# Antibody Fv variants against a MoaD family protein

The surface covered by the binder, an antibody Fv, comprised the exposed, largely hydrophobic strands of a MoaD family protein, the loops around them and a neighbouring helical segment. All structures and binding outcomes described here were computed, and none was measured.

Target sequence: MIVKVKAFANLRKVFGGEMKVNLKEGAVLKDLLSPVFLPPKAAEAIIDNRSGNIKPSILILKNGRNIRFLGGLLAELEDGDEVSIFPPIGGG

Starting design: VH: QVQLVQSGAEVKKPGASVKVSCKASGYTFAFYFLHWVRQAPGQGLEWMGYIFPVLRTIKYNEKFKGKATMTSDTSASTAYMELSSLRSDDTAVYYCAREANKDGAMDYWGQGTTVTVSS VL: DIVMTQSPSTLSASVGDRVTITCKASQSINTVLAWYQQKPGKAPKLLISDATNLQSGVPSRFSGSGSGTEFTLTISSLQPDDFATYFCQQPSDDGTTFGQGTKLEIK

Computed backbone of the complex, before any changes:
Amino acid sequence: MIVKVKAFANLRKVFGGEMKVNLKEGAVLKDLLSPVFLPPKAAEAIIDNRSGNIKPSILILKNGRNIRFLGGLLAELEDGDEVSIFPPIGGG
Amino acid sequence: QVQLVQSGAEVKKPGASVKVSCKASGYTFAFYFLHWVRQAPGQGLEWMGYIFPVLRTIKYNEKFKGKATMTSDTSASTAYMELSSLRSDDTAVYYCAREANKDGAMDYWGQGTTVTVSS
Amino acid sequence: DIVMTQSPSTLSASVGDRVTITCKASQSINTVLAWYQQKPGKAPKLLISDATNLQSGVPSRFSGSGSGTEFTLTISSLQPDDFATYFCQQPSDDGTTFGQGTKLEIK
């Protein structure tokens, strides 16, 4: 299945804007965010290496819906899904 | 620090309209869902809808479709809610609240705007 | 819509008491539940997110538990500052709902 990944603001520097990822049927968000598909800088920007969880200030939407309402990292993906990733913007 | 500052109290007659503002600071306004919640005198909290400024997406509680119009100005980090055709039962405190990206809870609230509708 | 039902609607208690407030969801919401405190004339304040996650600056006497359809907010030793109204909420991008509130009053 093909899932589109769209990054916003400064995340575009590490994602290159929009990506299309080919995943096995039944894949979940955690599979998409794995080092297999993401550049190391992209994974580092989104994932807390200590916990393996999404950093608290990062917003991830699946088809406009916050993935936290869809099972978080276990959110199911389908062919044609769009995953949007929004960073915090701030100094510091 | 995160702060939401709302416009001042309004007293209106039935049939008028009112526009409440909510100015955000201390975070990137465009990247957070912002909710409107009302509380009639002596009553509980009632969700009215949200806006997500960067994508310009809006969701209304069906009860308030046609009553409320939500907009935002990202360059001013400000959300607006306009209430039309005011009635006495629109008398309430109206809050804006930011949705936390981590867990969807409303982690920061404006101070509230009291709208009083009386003849 | 998911209906959130709080019990009791009003609770009278004394300083030092252990207090439990219950919130029941009309269908399973896993752990997607928040608790708020509201004092008269003030905006609600987030206490707990994700059923159990205590927010920064909230006293440790507050705790949350539960999953699925039944959730509790517990105050282990009630303080004068804790007399307020408490709301549960099911966060959702499909339409969020609040419980009707529990007013915690001094006995």
């Amino acid at each position: 299945m093909i899932v589109k990944v769209k990054a916003f603001a400064n995340l575009r520097k590490v994602f290159g804007g929009e990506m299309k990822v080919n995943l096995k049927e039944g894949a979940v968000l955690k599979d998409l965010l794995s080092p297999v598909f993401l550049p190391p800088k992209a994974a580092e920007a989104i994932i807390d290496n200590r916990s393996g969880n999404i950093k608290p200030s990062i917003l991830i939407l699946k088809n406009g819906r916050n993935i936290r309402f869809l099972g978080g990292l276990l959110a199911e993906l389908e062919d044609g899904d769009e995953v949007s990733i929004f960073p915090p913007i701030g100094g510091g | 620090q995160v702060q939401l500052v709302q416009s001042g109290a309004e007293v209106k007659k039935p049939g008028a309209s009112v526009k409440v503002s909510c100015k955000a600071s201390g975070y990137t306004f465009a990247f957070y869902f912002l909710h409107w919640v009302r509380q009639a005198p002596g009553q509980g909290l009632e969700w009215m809808g949200y806006i997500f400024p960067v994508l310009r997406t809006i969701k209304y509680n069906e009860k308030f479709k046609g009553k409320a119009t939500m907009t935002s100005d990202t360059s001013a980090s400000t959300a607006y809610m306009e209430l039309s055709s005011l009635r006495s039962d629109d008398t309430a405190v109206y809050y804006c609240a930011r949705e936390a990206n981590k867990d969807g809870a409303m982690d920061y609230w404006g101070q509230g705007t009291t709208v009083t509708v009386s003849s | 819509d998911i209906v959130m039902t709080q019990s009791p609607s009003t609770l009278s208690a004394s300083v030092g008491d252990r207090v439990t407030i219950t919130c029941k969801a009309s269908q399973s919401i896993n752990t997607v539940l928040a608790w708020y405190q509201q004092k008269p004339g003030k905006a609600p304040k987030l206490l707990i997110s994700d059923a159990t996650n205590l927010q920064s600056g909230v006293p440790s006497r507050f705790s949350g538990s539960g999953s699925g359809t039944e959730f509790t907010l517990t105050i282990s030793s009630l303080q004068p500052d804790d007399f307020a109204t408490y709301f549960c909420q099911q966060p959702s991008d499909d339409g969020t709902t609040f419980g009707q509130g529990t007013k915690l009053e001094i006995k």

Binder residues carry the prefix H: (heavy chain) or L: (light chain), and target residues have none. Numbering is sequential along each chain. Each variant was made from, and compared with, the best design so far, called the parent sequence.

## H:N101H

H:Asn101, in CDR-H3, had no assignable contacts because the starting design could not be placed reliably on the target. Histidine gave a large predicted gain and was carried forward. It lay against Ser57, Ile58 and Leu59 and hydrogen-bonded to the Ser57 backbone, while its own backbone bonded to Arg68. A compact polar ring probably suited this junction of loop backbone and hydrophobic strand.

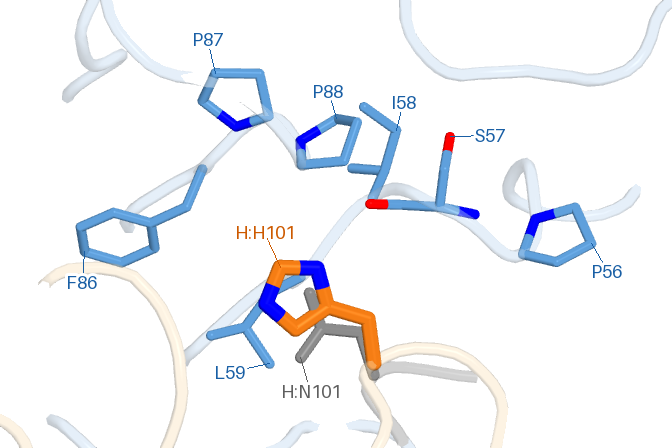
H:N101H beside Ser57, Ile58 and Leu59, with the old side chain in gray, the new one in orange and target residues in blue. In every panel, a dashed line is a polar contact in that particular model; the discussion ignores those that don't recur across predictions.

## H:H101G

Glycine removed the ring that had touched Ser57, Ile58 and Leu59. The edit was predicted to be severely damaging. No dependable binding mode remained, plausibly because glycine offered no side-chain contacts and loosened the loop.

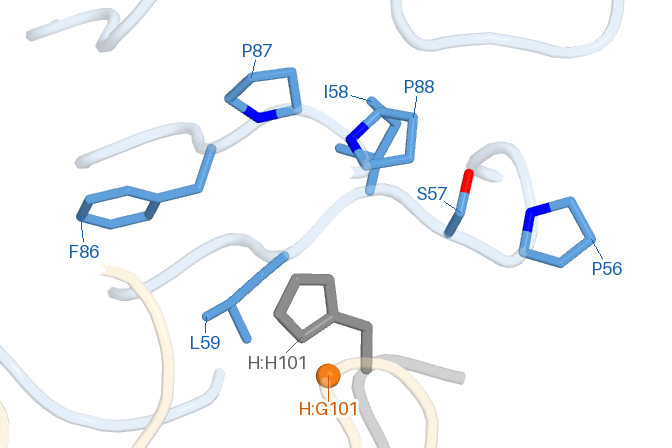
H:H101G near Ser57, Ile58 and Leu59.

## H:H101N and H:K102Y

This variant exchanged the histidine beside Ser57 for asparagine and put tyrosine in place of H:Lys102, which had touched Pro56 and made backbone hydrogen bonds with Pro56 and Arg68. A large predicted loss followed, and the placement of the Fv became uncertain. Losing the histidine could have sufficed, so the effect of tyrosine remained unknown.

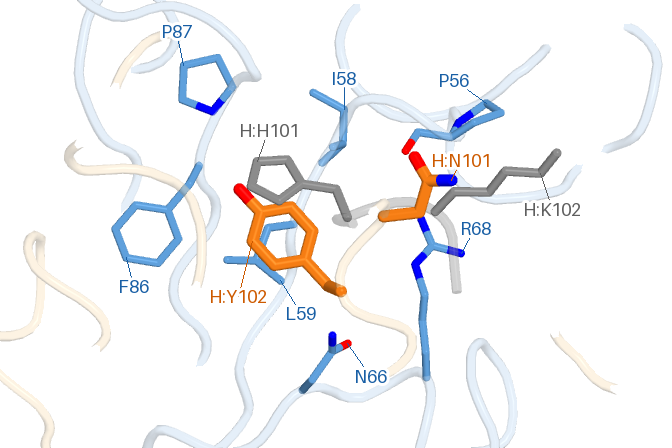
H:H101N and H:K102Y laid onto the parent's pose, near Pro56, Leu59 and Arg68.

## H:D103L

H:Asp103 of CDR-H3, which only grazed Arg68 and Phe69, became leucine. This was predicted to diminish binding sharply, and no reliable complex emerged. The sparse contacts did not explain the result, although the aspartate may have supported the loop's shape or complemented the charge of Arg68.

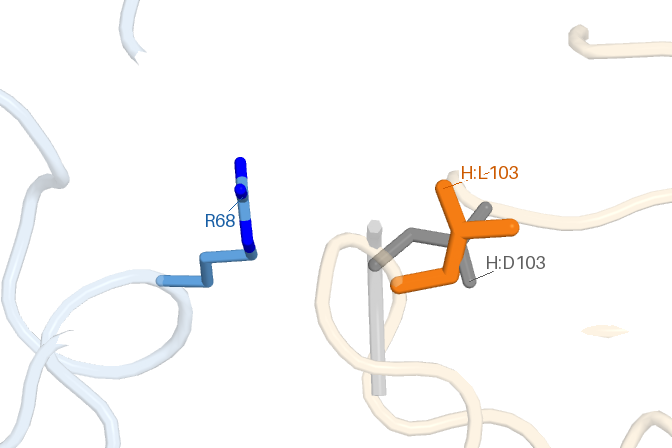
H:D103L laid onto the parent's pose, beside Arg68.

## H:H101W

Tryptophan placed a larger ring where H:His101 had met Ser57, Ile58 and Leu59. The predicted loss was large. The Fv had no well-defined position on the target, suggesting that the bulkier indole could not reproduce the fit of histidine.

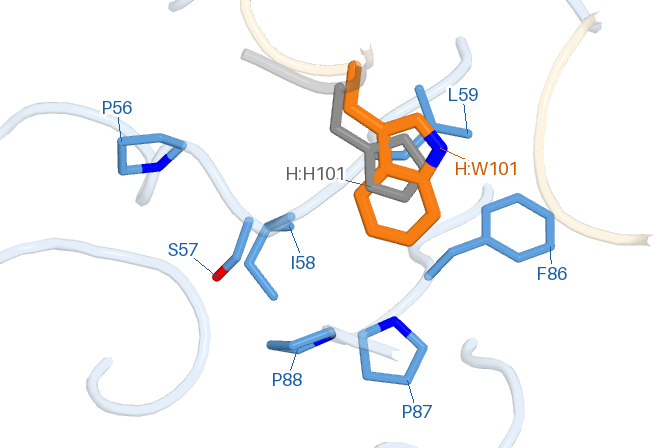
H:H101W near Ser57, Leu59 and Phe86.

## L:V32F

In CDR-L1, L:Val32 rested against Phe69 on the target helix and was changed to phenylalanine. The edit was predicted to be highly advantageous and entered the parent sequence. Phe69 remained its partner, probably with broader contact between the two rings.

Elsewhere, H:Phe31 reached Phe8, and L:Ser92 gained contact with Phe69 and a backbone hydrogen bond to Arg65. The bond from H:Glu99 to Asn66 disappeared, as did the contacts of H:His101 with Ile58 and L:Asp93 with Arg65, suggesting that the whole interface had resettled.

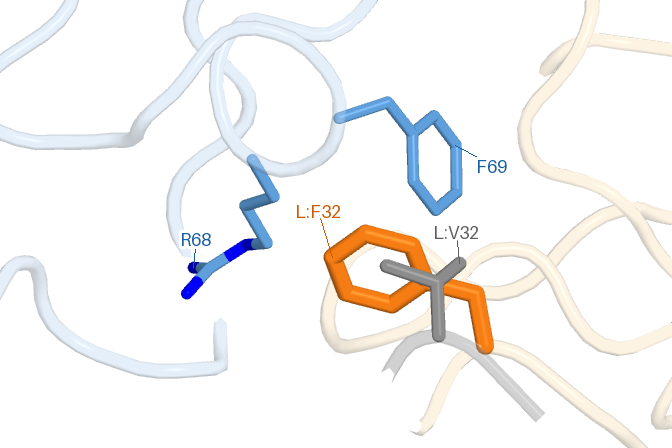
L:V32F beside Arg68 and Phe69.

## H:T28L

Leucine replaced H:Thr28 of CDR-H1, which had touched Ile89 and hydrogen-bonded to the Gly90 backbone. Predicted binding fell steeply. Leucine still met Ile89 but lost the bond, and H:Phe31 parted from Phe8 and Gly90. The threonine hydroxyl may have held this loop against the target's C-terminal tail.

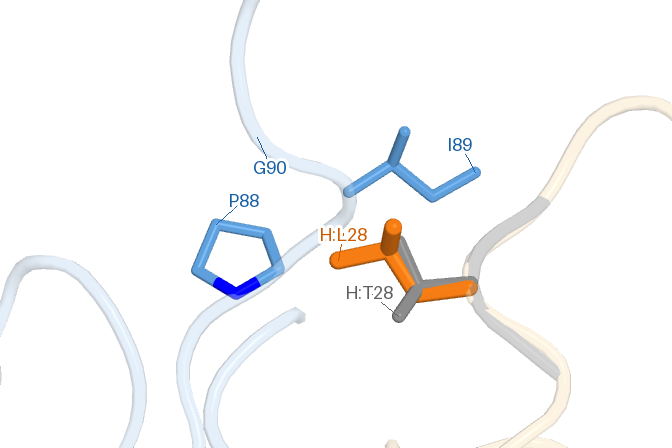
H:T28L near Pro88, Ile89 and Gly90.

## H:K102P

Proline was substituted for H:Lys102, whose backbone had bonded to Pro56 and Arg68. The edit was predicted to be strongly damaging. Proline merely brushed Pro56, Asn66, Arg68 and Phe69, and both bonds were gone, probably because it lacks an amide hydrogen and restricts backbone geometry. CDR-H1 also lost contacts with Pro87 and Gly90. New interactions with Gly91 and a salt bridge from H:Asp103 to Arg68 evidently did not compensate.

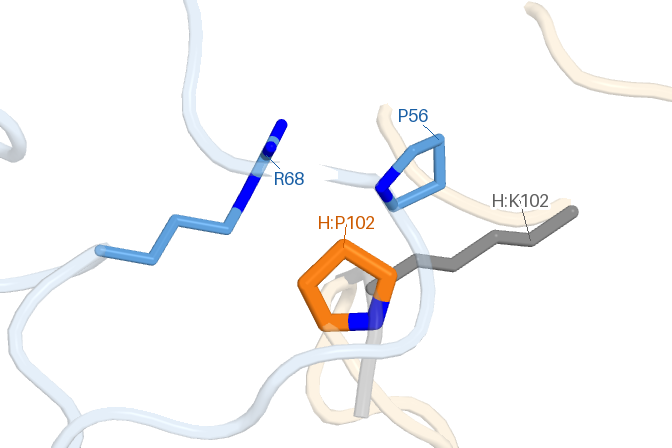
H:K102P beside Pro56 and Arg68.

## L:F32V and L:S92K

L:Phe32 reverted to valine, and L:Ser92 of CDR-L3 became lysine. Both had contacted Phe69, and the serine backbone had bonded to Arg65. Together the edits produced a predicted loss. Valine still touched Phe69, lysine kept only the backbone bond, and H:Phe31 lost Phe8. Removal of the aromatic ring was a likely cause, though the share due to lysine was unresolved.

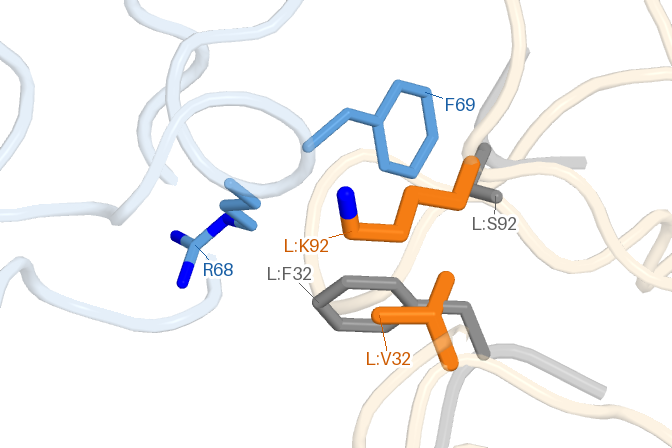
L:F32V and L:S92K near Arg68 and Phe69.

## L:F32M

Methionine took the place of L:Phe32 against Phe69 and was predicted to diminish binding. It retained that contact, but L:Ser92 lost its interactions with Arg65 and Phe69, and L:Asp94 no longer lay against Arg65. L:Asp93 instead touched Phe69 and formed a salt bridge with Arg65. A flexible chain appeared to match Phe69 less well than a flat ring.

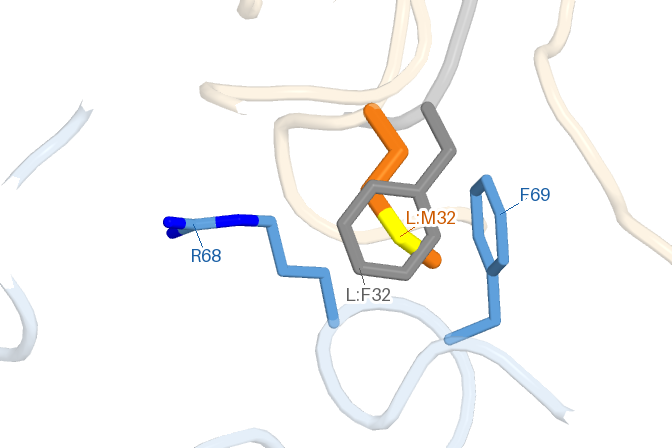
L:F32M beside Arg68 and Phe69.

## H:V54A and H:T57I

In CDR-H2, alanine replaced H:Val54, which had touched Phe8 and Phe86, and isoleucine replaced H:Thr57, which had no persistent target contact. The pair was predicted to boost binding, and both edits were retained. H:Ala54 kept Phe86, H:Ile57 skimmed Gly64, and H:Leu55 now reached Phe8. The smaller alanine may have made room for its neighbour, but neither edit was tested alone.

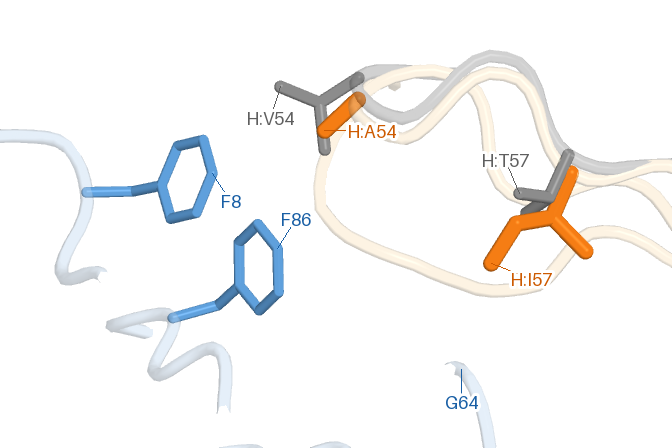
H:V54A and H:T57I near Phe8, Gly64 and Phe86.

## H:L55V and L:F32Y

H:Leu55, lying against Phe8 and Phe86, was shortened to valine, while L:Phe32, against Phe69, became tyrosine. The combination was predicted to be damaging. Both residues kept their partners, and tyrosine added a hydrogen bond to the Arg68 backbone. Valine may have filled the space less completely, or the hydroxyl may have been costly to bury; the effects could not be separated.

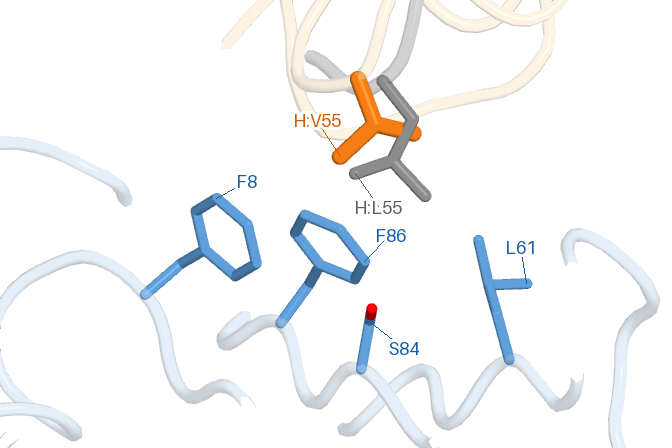
H:L55V near Phe8, Leu61 and Phe86.

## H:F52Y

This edit added a hydroxyl to H:Phe52 of CDR-H2, which sat among Leu59, Leu61 and Phe86. The result was a large predicted loss, with no trustworthy arrangement of the complex. This nonpolar patch probably offered the hydroxyl neither room nor a bonding partner.

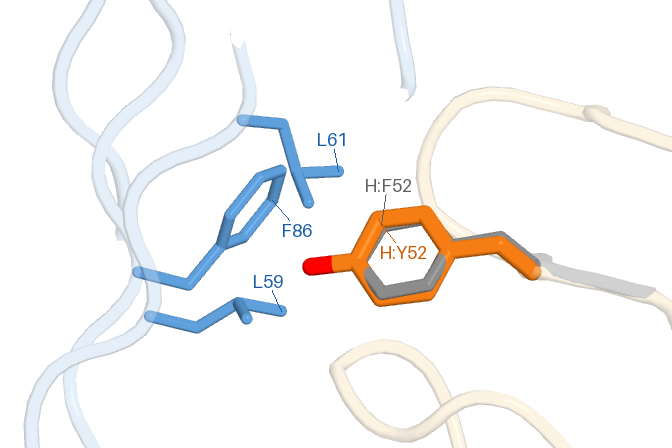
H:F52Y laid onto the parent's pose, among Leu59, Leu61 and Phe86.

## H:F31L

H:Phe31 of CDR-H1 had spanned Phe8, Ala9, Phe86, Pro87 and Ile89. Leucine there was predicted to diminish binding greatly. It reached only Phe86 and Ile89, and H:Ala54 lost Phe86. The broad ring seemed necessary to bridge the target's N-terminal and C-terminal segments.

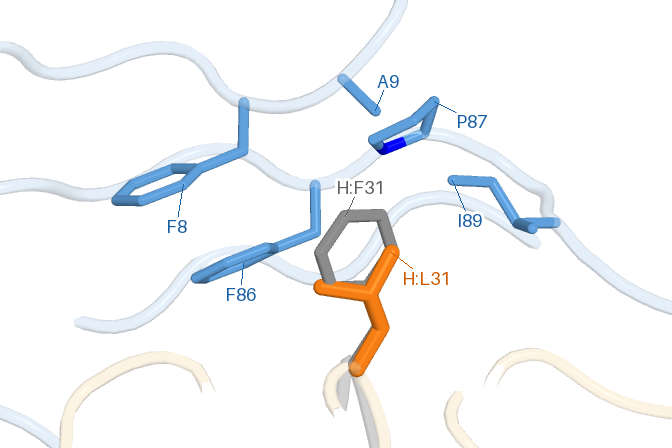
H:F31L near Phe8, Ala9, Phe86, Pro87 and Ile89.

## H:K102P with the edited CDR-H2

Proline again replaced H:Lys102, still bonded through its backbone to Pro56 and Arg68, in a parent sequence now carrying H:Ala54 and H:Ile57. The edit gave a predicted loss. Proline touched Pro56 and made a backbone bond to Asn66, but the original bonds vanished and H:His101 lost its hold on Ser57. Altered backbone geometry was again the likely cause.

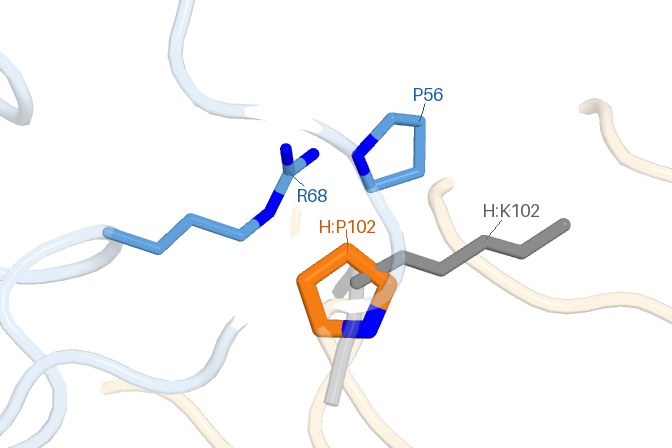
H:K102P near Pro56 and Arg68.

## H:F33M

H:Phe33, a CDR-H1 residue resting on Leu61, was changed to methionine. Predicted binding declined. Methionine made only glancing contact with Leu61 and Gly64, suggesting that the rigid ring had covered this part of the strand better.

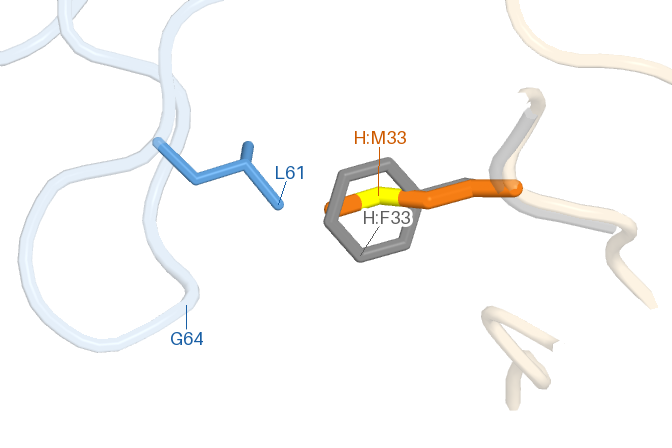
H:F33M beside Leu61 and Gly64.

## H:H101W with the edited CDR-L1 and CDR-H2

Tryptophan was retested at H:His101, which now touched Ser57 and Leu59 and retained its bonds to Ser57 and Arg68. The edit was predicted to be damaging. The indole contacted Ser57, Ile58, Leu59, Phe86 and Pro87, but the Ser57 bond was lost and the backbone bonded to Asn66 instead of Arg68. H:Lys102 also lost its Pro56 bond, H:Phe31 lost Pro87, and H:Ala54 lost Phe86. Wider contact apparently came at the expense of hydrogen bonds and neighbouring packing.

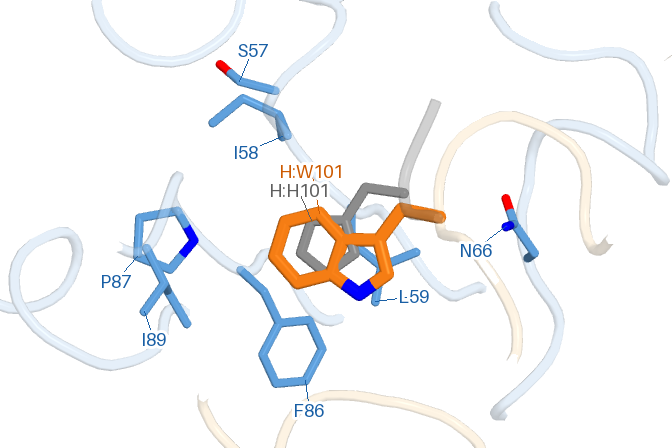
H:H101W near Ser57, Leu59, Asn66, Phe86 and Pro87.

## L:S92V

Valine replaced L:Ser92, which touched Phe69 and bonded through its backbone to Arg65. The edit was predicted to be tolerated, leaving binding essentially unchanged, and was not carried forward. Both interactions persisted, consistent with neither needing the serine hydroxyl.

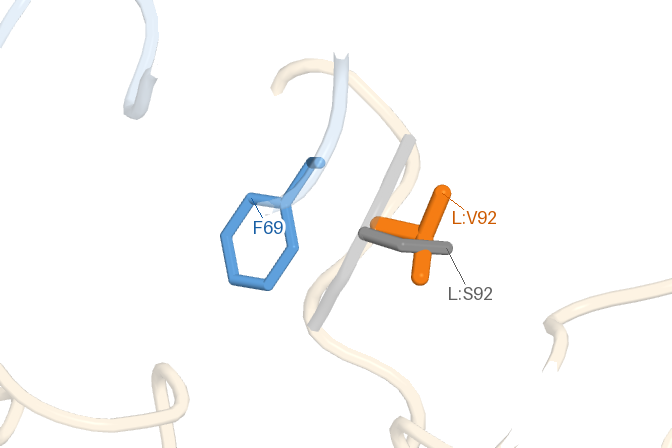
L:S92V beside Phe69.

## H:V54A, H:T57I, H:N101H and L:V32F combined

The best design overall carried these four edits. It showed a large predicted gain over the starting design, and its interface was modelled with confidence.

Final design: VH: QVQLVQSGAEVKKPGASVKVSCKASGYTFAFYFLHWVRQAPGQGLEWMGYIFPALRIIKYNEKFKGKATMTSDTSASTAYMELSSLRSDDTAVYYCAREAHKDGAMDYWGQGTTVTVSS VL: DIVMTQSPSTLSASVGDRVTITCKASQSINTFLAWYQQKPGKAPKLLISDATNLQSGVPSRFSGSGSGTEFTLTISSLQPDDFATYFCQQPSDDGTTFGQGTKLEIK

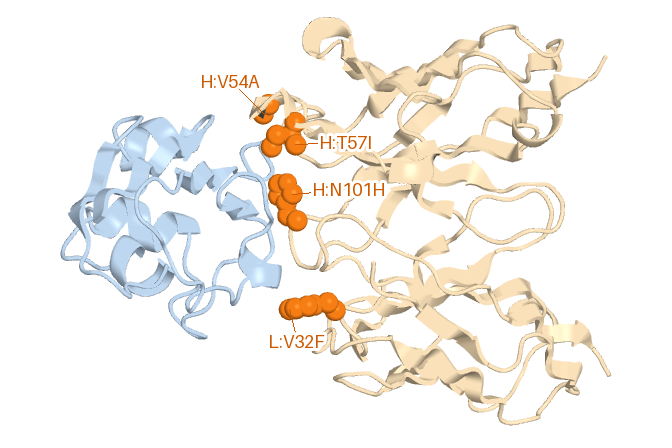
The final complex, with the target in pale blue, the binder in pale orange and the side chains that differ from the start as orange spheres.

## What the target wants from a binder

The predictions favored phenylalanine at H:31, H:33 and H:52, covering the hydrophobic patch formed by Phe8, Leu59, Leu61 and Phe86. H:Ala54 and H:Leu55 completed that cover, although alanine was assessed only together with H:Ile57. On the helical side, Phe69 was best matched by L:Phe32, L:Asp94 formed a salt bridge with Arg65, and L:92 accepted serine or valine.

Along the target's loops, the predictions favored hydrogen bonding: a compact histidine at H:101, a threonine hydroxyl at H:28, and a backbone at H:102 able to pair with Pro56. Aspartate was preferred to leucine at H:103 despite little direct contact. The changes to avoid were a hydroxyl on H:Phe52, proline at H:102, leucine at H:28, smaller or bulkier replacements for H:His101, and non-aromatic substitutes for the interface phenylalanines.